Designing a nanobody against a bacterial DUF2188 protein

The target is a small bacterial protein containing a DUF2188 domain. Its binding site includes neighboring strands and the loops that extend from them.

Target sequence: MTDKDRHVVPNPNGGWEVKKPGAGRASAHTDTQAQASARAREITANTGGETVVHGRDGRIRQKDTSPKGHDPNPPRDKR

Starting nanobody sequence: QVQLQESGGGLVQAGGSLRLSCAASGSISSHDLMGWYRQAPGKQRELVAVILDTYTFYADSVKGRFTISRDNAKNTVYLQMDSLRPEDTAVYYCNAQLLSRDLEDYWGQGTQVTVSS

Predicted structure:
């Protein structure tokens, strides 16, 4: 379960990272949180895990469950 | 429910060391976020360090001097504070955010750290 998740975290040397819990290496590094979030959601769409977005103060601000596939109908514009 | 209890604060001379502990009662996993924050008089609460699994992140002001660590068997997170400076004087708070429980947010009562010159 957690190996399917991705965290969007601030990089101490600037920018943002997409990290898998427990991994030593980032899955991606980007200039902005929005770019990292988009990359993380691409990954979790494939893994089925959650995208977890941290603020610059280290605290988690958002947790998004990936779409699981096909049990819901295709997304509507309001979702 | 989770309760957090800090210990290890006190008075220390500049250049000295302290180790803070935060014991959690209740169910916390290595996949929940834990951390230390501090607040000096007249200032906003600020990040010190967080830990989630093997991920750690430090405020620039403490990087290289403070080390966060976690003992999951004891449900305890630690902050090793070395090379302490008077500007580290603050109340230090332990925090937990539980990913599995809609980011339920828990804070300890705080422990005073005072660094004399």

Residues are numbered sequentially along each chain, without an antibody numbering scheme. All structures here are computed, and the binding outcomes are judged from those structures rather than measured. Each candidate is compared with the parent, the best design up to that point.

Is D105M, in CDR3, predicted to weaken the interaction?

Result: Yes, it weakens it. The binder's Asp105 forms a salt bridge with target Arg59, while the methionine variant cannot be placed reliably. Losing that charge pairing is the likely cause.

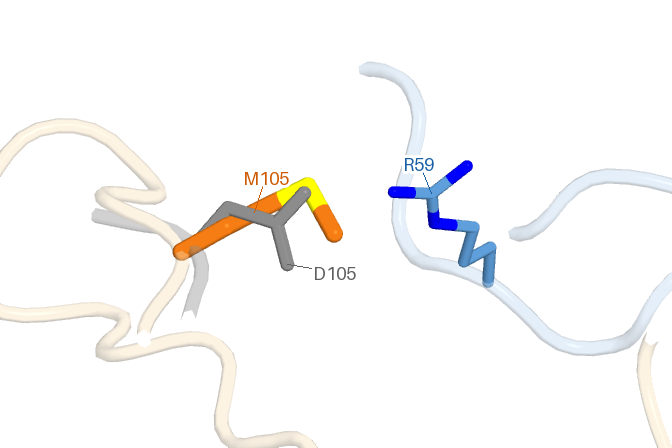
D105M beside target Arg59, with the old side chain gray, the new one orange and target residues blue. Throughout, dashed lines are the polar contacts of just the one model drawn; only those that persist from model to model count as bonds in the text.

In which direction does F57V, in CDR2, push predicted binding?

Result: Downward. The binder's Phe57 rests against target Pro10 and Pro12, whereas valine keeps no consistent contact. It is probably too short to reach the proline rings.

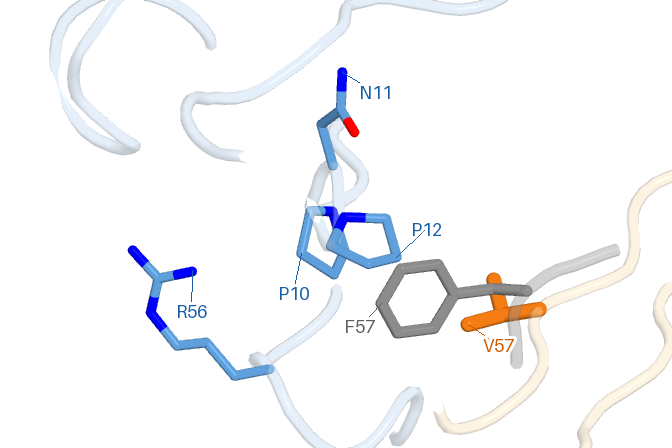
F57V with target Pro10, Asn11, Pro12 and Arg56.

Is the CDR3 variant L99Q modelled as a stronger or weaker binder than the parent?

Result: Weaker. The binder's Leu99 touches target Val52 and Ile60, and its backbone hydrogen-bonds to target Lys63. Glutamine leaves the placement uncertain, perhaps because its polar tip suits those hydrophobic neighbors poorly.

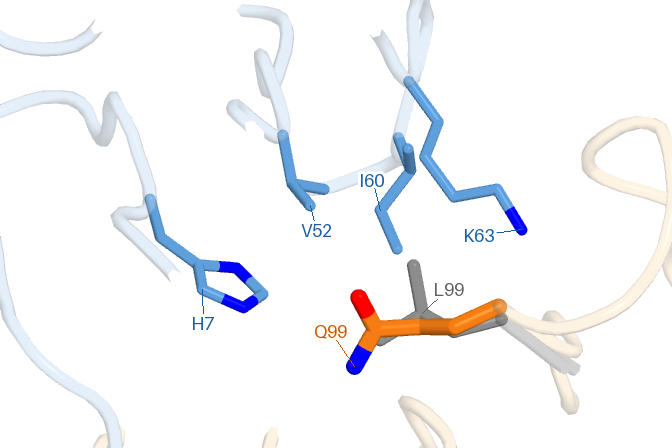
L99Q overlaid on the parent's pose, with target His7, Val52, Ile60 and Lys63.

Is L99Y expected to weaken the interaction?

Result: Yes, it does. Tyrosine keeps the backbone bond, touches target Met1, Val52 and Lys63, and hydrogen-bonds to target Asp5 and Glu50. However, it gives up target Ile60, and binder Thr54 stops resting against target Gly22. The added polar contacts apparently do not compensate.

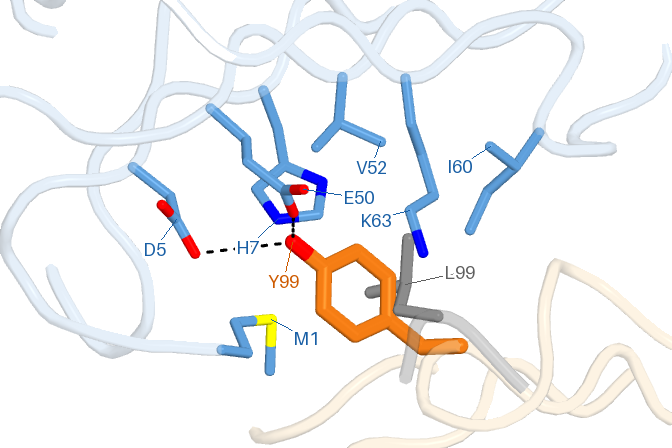
L99Y with target Met1, Asp5, Glu50, Val52, Ile60 and Lys63.

Which way does F57L/L103F, spanning CDR2 and CDR3, move predicted binding?

Result: Upward, and this candidate becomes the parent. The binder's Leu103 touches only target Ile60, but the larger Phe103 extends along Ile60, Arg61, Gln62 and Lys63. Binder Leu57 retains target Pro10 while losing Pro12, and binder Tyr55 gains a hydrogen bond to the Pro10 backbone. Contacts from binder Val50 and Thr54 lapse. Broader coverage may explain the gain, though neither replacement is tested alone.

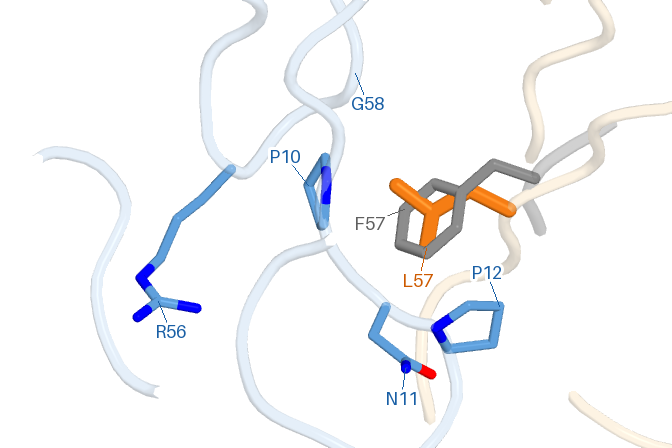
F57L with target Pro10, Asn11, Pro12, Arg56 and Gly58.

Is the CDR2 variant L52T predicted to bind more strongly or more weakly than this parent?

Result: Far more weakly. The binder's Leu52 lies against target His7, which threonine fails to engage steadily. Binder Thr54 and Tyr55 find new partners, but backbone hydrogen bonds to target Pro10 and Gly22 disappear. Position 52 seems to need a larger, more hydrophobic side chain.

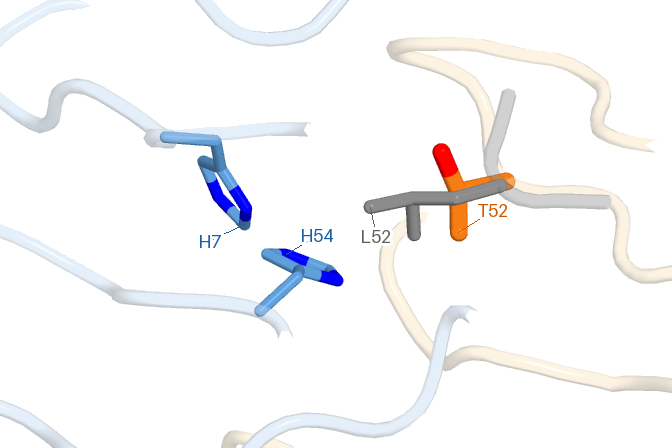
L52T with target His7 and His54.

Does Y55V, also in CDR2, weaken the modelled interaction?

Result: Yes, it weakens it. The binder's Tyr55 contacts target Val9 and Lys19 and hydrogen-bonds to the backbone of target Pro10. Valine meets target His7 and Pro21 instead, and backbone bonds to target Pro12 and Gly22 also go. A short side chain probably cannot replace both ring and hydroxyl.

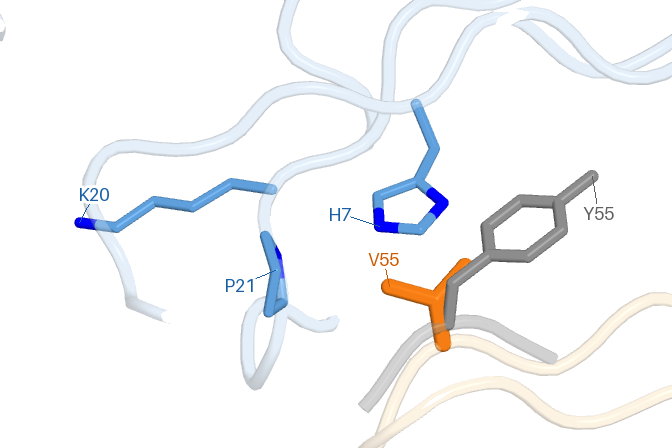
Y55V with target His7, Lys20 and Pro21, the old binder overlaid on the new pose.

In which direction does Y55E/L99G push computed binding?

Result: Sharply downward, with no dependable model of the complex. Glutamate removes the binder's ring beside target Val9 and Lys19. Glycine removes the leucine side chain that now touches target His7 and Ile60. Either loss could be responsible.

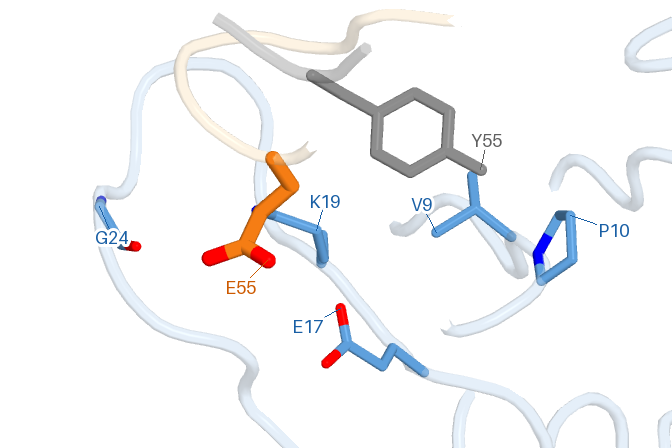
Y55E with target Val9, Pro10, Glu17, Lys19 and Gly24.

Is Y55H expected to be a stronger or weaker binder than the parent?

Result: Much weaker, and its position on the target is uncertain. Histidine is aromatic, but being shorter and more polar than tyrosine, it may be unable to cover target Val9 while reaching the Pro10 backbone.

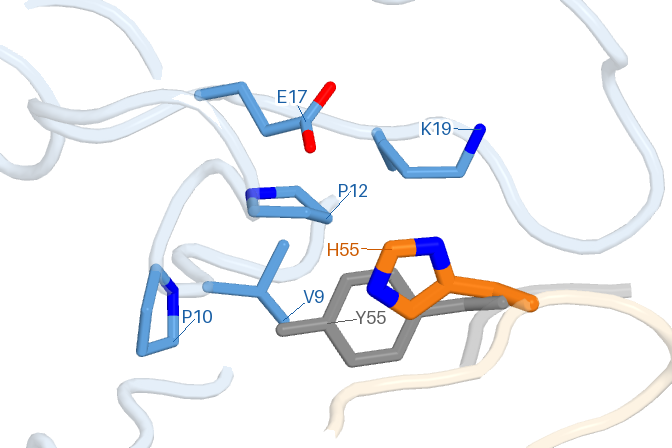
Y55H overlaid on the parent's pose, with target Val9, Pro10, Pro12, Glu17 and Lys19.

Is D53S/Q97D, in CDR2 and CDR3, predicted to weaken the interaction?

Result: Yes, greatly, and no reliable arrangement emerges. In the parent, binder Asp53 hydrogen-bonds to the backbone of target Gly22. Binder Gln97 lies against target Arg59 and Ile60 and bonds to the Ile60 backbone. Aspartate might attract the arginine, but it is shorter and cannot donate a side-chain hydrogen bond. The two effects cannot be separated.

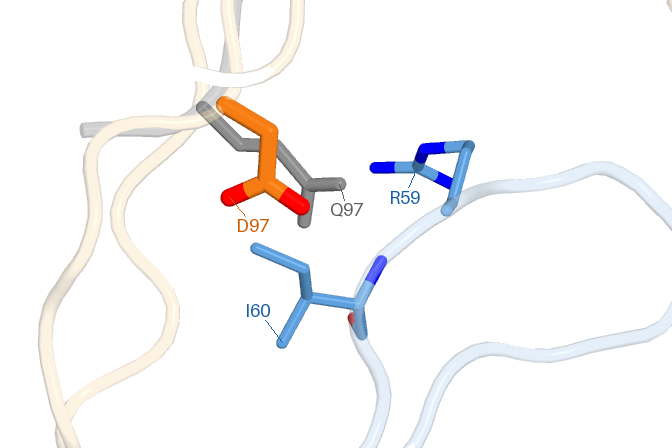
Q97D overlaid on the parent's pose, with target Arg59 and Ile60.

Which way does D102N, in CDR3, move predicted binding?

Result: Nowhere; it stays about level, and the parent is kept. Both aspartate and asparagine only graze target Lys63, so the charge seems to contribute little in this parent.

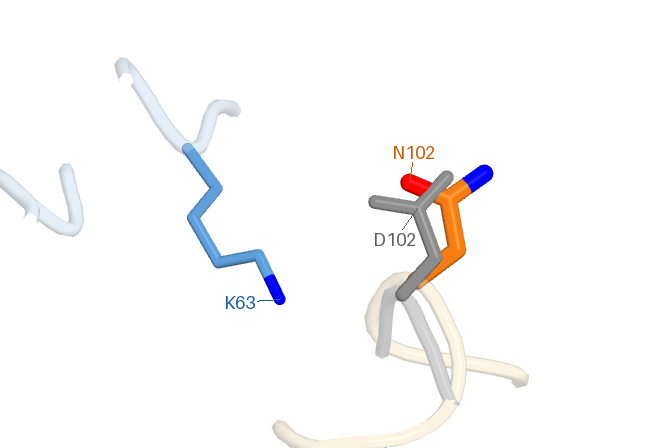
D102N beside target Lys63.

Is Y55F/L57P modelled as stronger or weaker than the parent?

Result: Far weaker, with no trustworthy placement. Phenylalanine lacks the hydroxyl available for bonding to the backbone of target Pro10. Proline replaces the leucine touching that same residue and may distort the binder's backbone. Either could account for the decline.

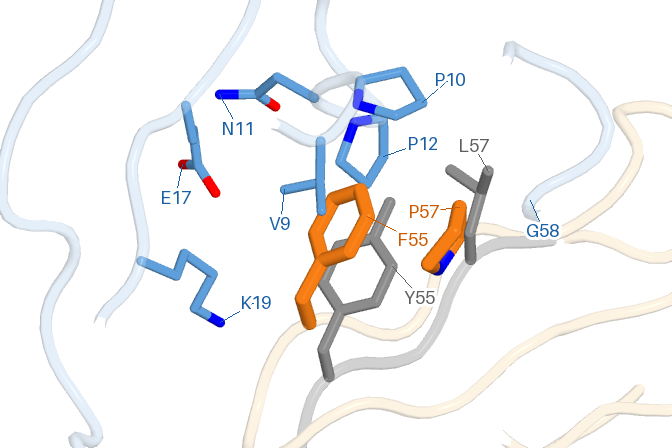
Y55F/L57P with target Val9, Pro10, Pro12, Lys19 and Gly58.

Is Y55L expected to weaken the interaction?

Result: Yes, it does. The binder shifts, and leucine touches target His7 and Lys19 while giving up Val9 and the Pro10 hydrogen bond. Hydrophobic bulk alone appears to be no substitute for tyrosine.

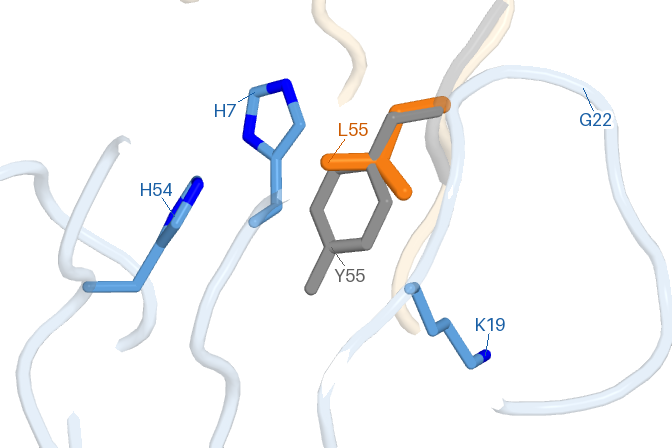
Y55L with target His7, Lys19, Gly22 and His54, the old binder overlaid on the new pose.

In which direction does N95R, at the base of CDR3, push predicted binding?

Result: Steeply downward. The binder's Asn95 only brushes target Arg59, while arginine presses a second positive charge against it. Binder Tyr37 also loses its contact with Arg59. Repulsion and crowding are plausible causes.

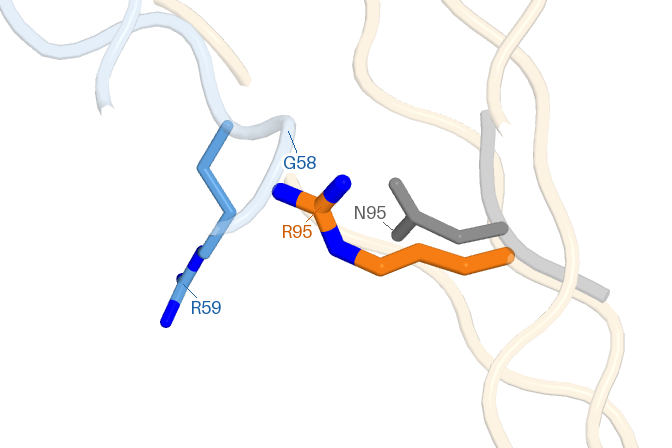
N95R with target Gly58 and Arg59.

Is L52W/L99M predicted to be a stronger or weaker binder than the parent?

Result: Stronger, so it becomes the parent. The binder's Trp52 keeps target His7 and adds Pro21. Binder Met99 moves to target Thr2, giving up His7, Ile60 and the backbone bond to Lys63. Binder Asp102 now forms a salt bridge with that lysine, although binder Phe103 loses target Arg61 and Gln62. Tryptophan's broad ring may help, but its share of the gain is not isolated.

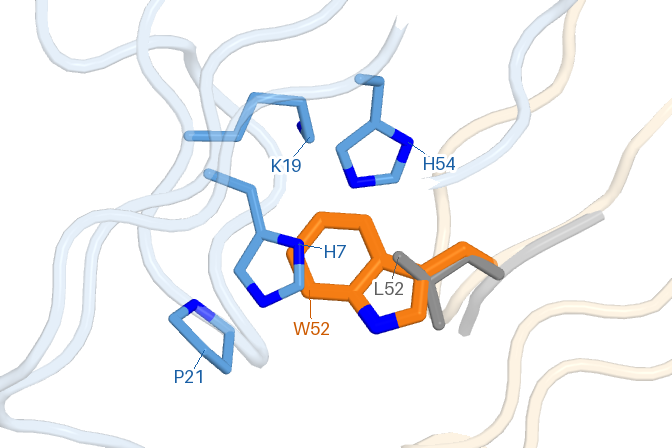
L52W with target His7, Lys19, Pro21 and His54.

Does D53Y, in CDR2, weaken the computed interaction?

Result: No, the interaction tightens, and the replacement is carried forward. The binder trades aspartate's hydrogen bond to the backbone of target Gly22 for a ring lying against Pro21 and Gly22. Binder Tyr55 also gains target Pro12. The proline and glycine probably offer a good resting surface for a flat ring.

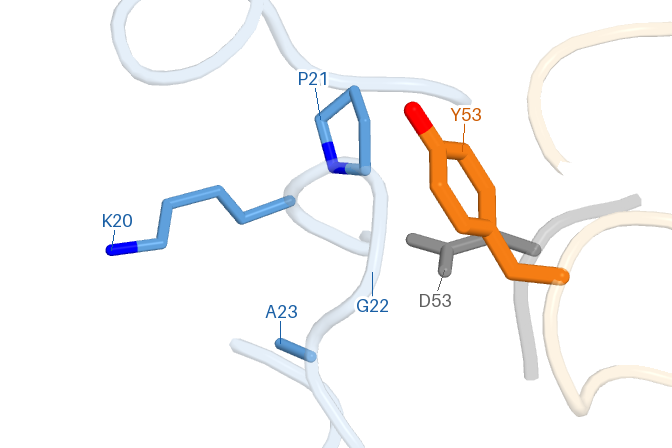
D53Y with target Lys20, Pro21, Gly22 and Ala23.

Which way does Y53G/L57F move predicted binding?

Result: Far downward. Glycine gives up the binder's hold on target Pro21 and Gly22. Phenylalanine keeps target Pro10 and Pro12, both of which leucine reaches in this parent, and adds Asn11, while binder Tyr55 loses Pro12. The missing ring at position 53 is the likelier cause, though the pairing leaves this unproven.

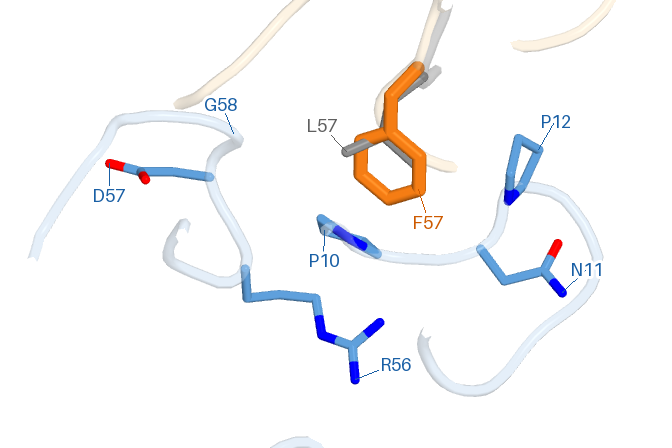
L57F with target Pro10, Asn11, Pro12, Arg56, Asp57 and Gly58.

Is L33Y/Q97L, in CDR1 and CDR3, expected to be stronger or weaker than the parent?

Result: Much weaker, and the complex cannot be modelled with confidence. The binder's Leu33 sits against target His54, Arg59 and Ile60, where tyrosine may be too bulky. Leucine at position 97 has no amide to bond with the backbone of target Ile60. Either or both may matter.

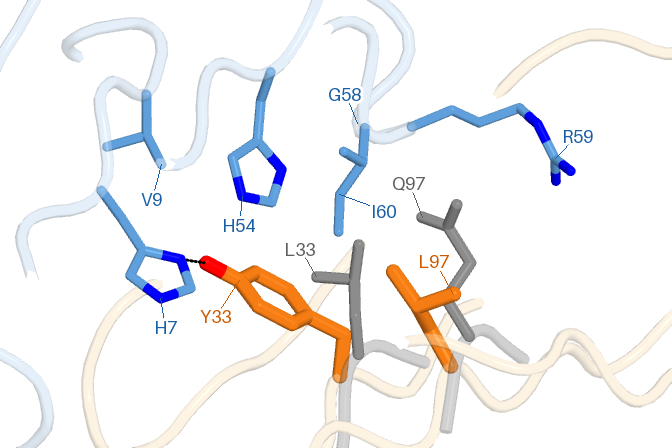
L33Y/Q97L with target His7, Val9, His54, Gly58, Arg59 and Ile60.

Is L33N predicted to weaken the interaction?

Result: No, it strengthens it, and the replacement is kept. The binder's Asn33 retains target Ile60 and exchanges the His54 and Arg59 contacts for a hydrogen bond to the Gly58 backbone. Binder Trp52 picks up target His54, and binder Phe103 reaches target Val52. A compact polar group seems to suit this stretch of backbone.

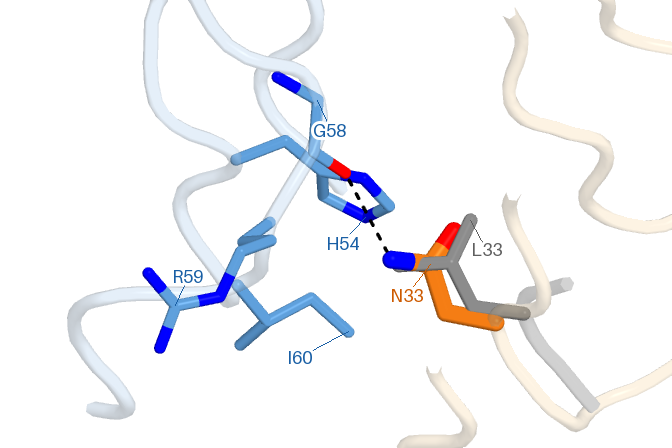
L33N with target His54, Gly58, Arg59 and Ile60.

The best design overall carries L33N/L52W/D53Y/F57L/L99M/L103F. It has a confidently modelled interface and is predicted to bind far better than the starting nanobody.

Final sequence: QVQLQESGGGLVQAGGSLRLSCAASGSISSHDNMGWYRQAPGKQRELVAVIWYTYTLYADSVKGRFTISRDNAKNTVYLQMDSLRPEDTAVYYCNAQLMSRDFEDYWGQGTQVTVSS

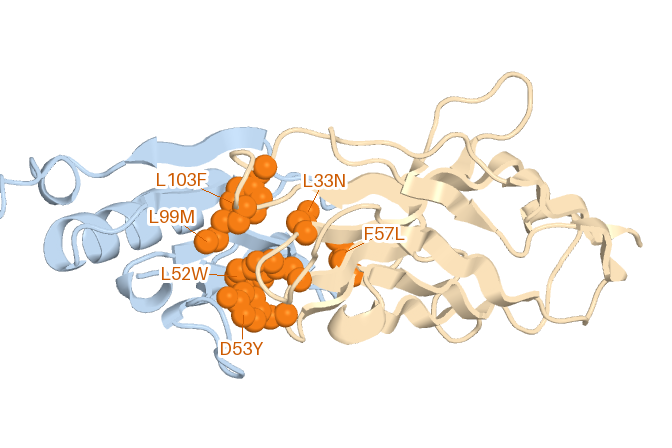
The final complex, with the target pale blue, the binder pale orange and side chains that differ from the start shown as orange spheres.

Against this target, the predictions favor an aromatic CDR2. Binder Trp52 covers target His7, Pro21 and His54, and binder Tyr53 covers target Pro21 and Gly22. Binder Tyr55, which outperforms every replacement tried, joins target Val9 and Lys19 to a backbone bond at Pro10. Binder position 57 appears to need a hydrophobic side chain long enough to reach target Pro10 and Pro12.

Along the target's Asp57 to Ile60 loop, the predictions favor backbone hydrogen bonds from binder Asn33, Tyr37 and Gln97, with binder Asp105 pairing with target Arg59. Binder Phe103 and Met99 complete the interface, although each arrives with another replacement. The models argue against short side chains at binder positions 52 and 57, glutamine or tyrosine at 99, giving up Tyr55 or Asp105, and placing a positive charge beside target Arg59.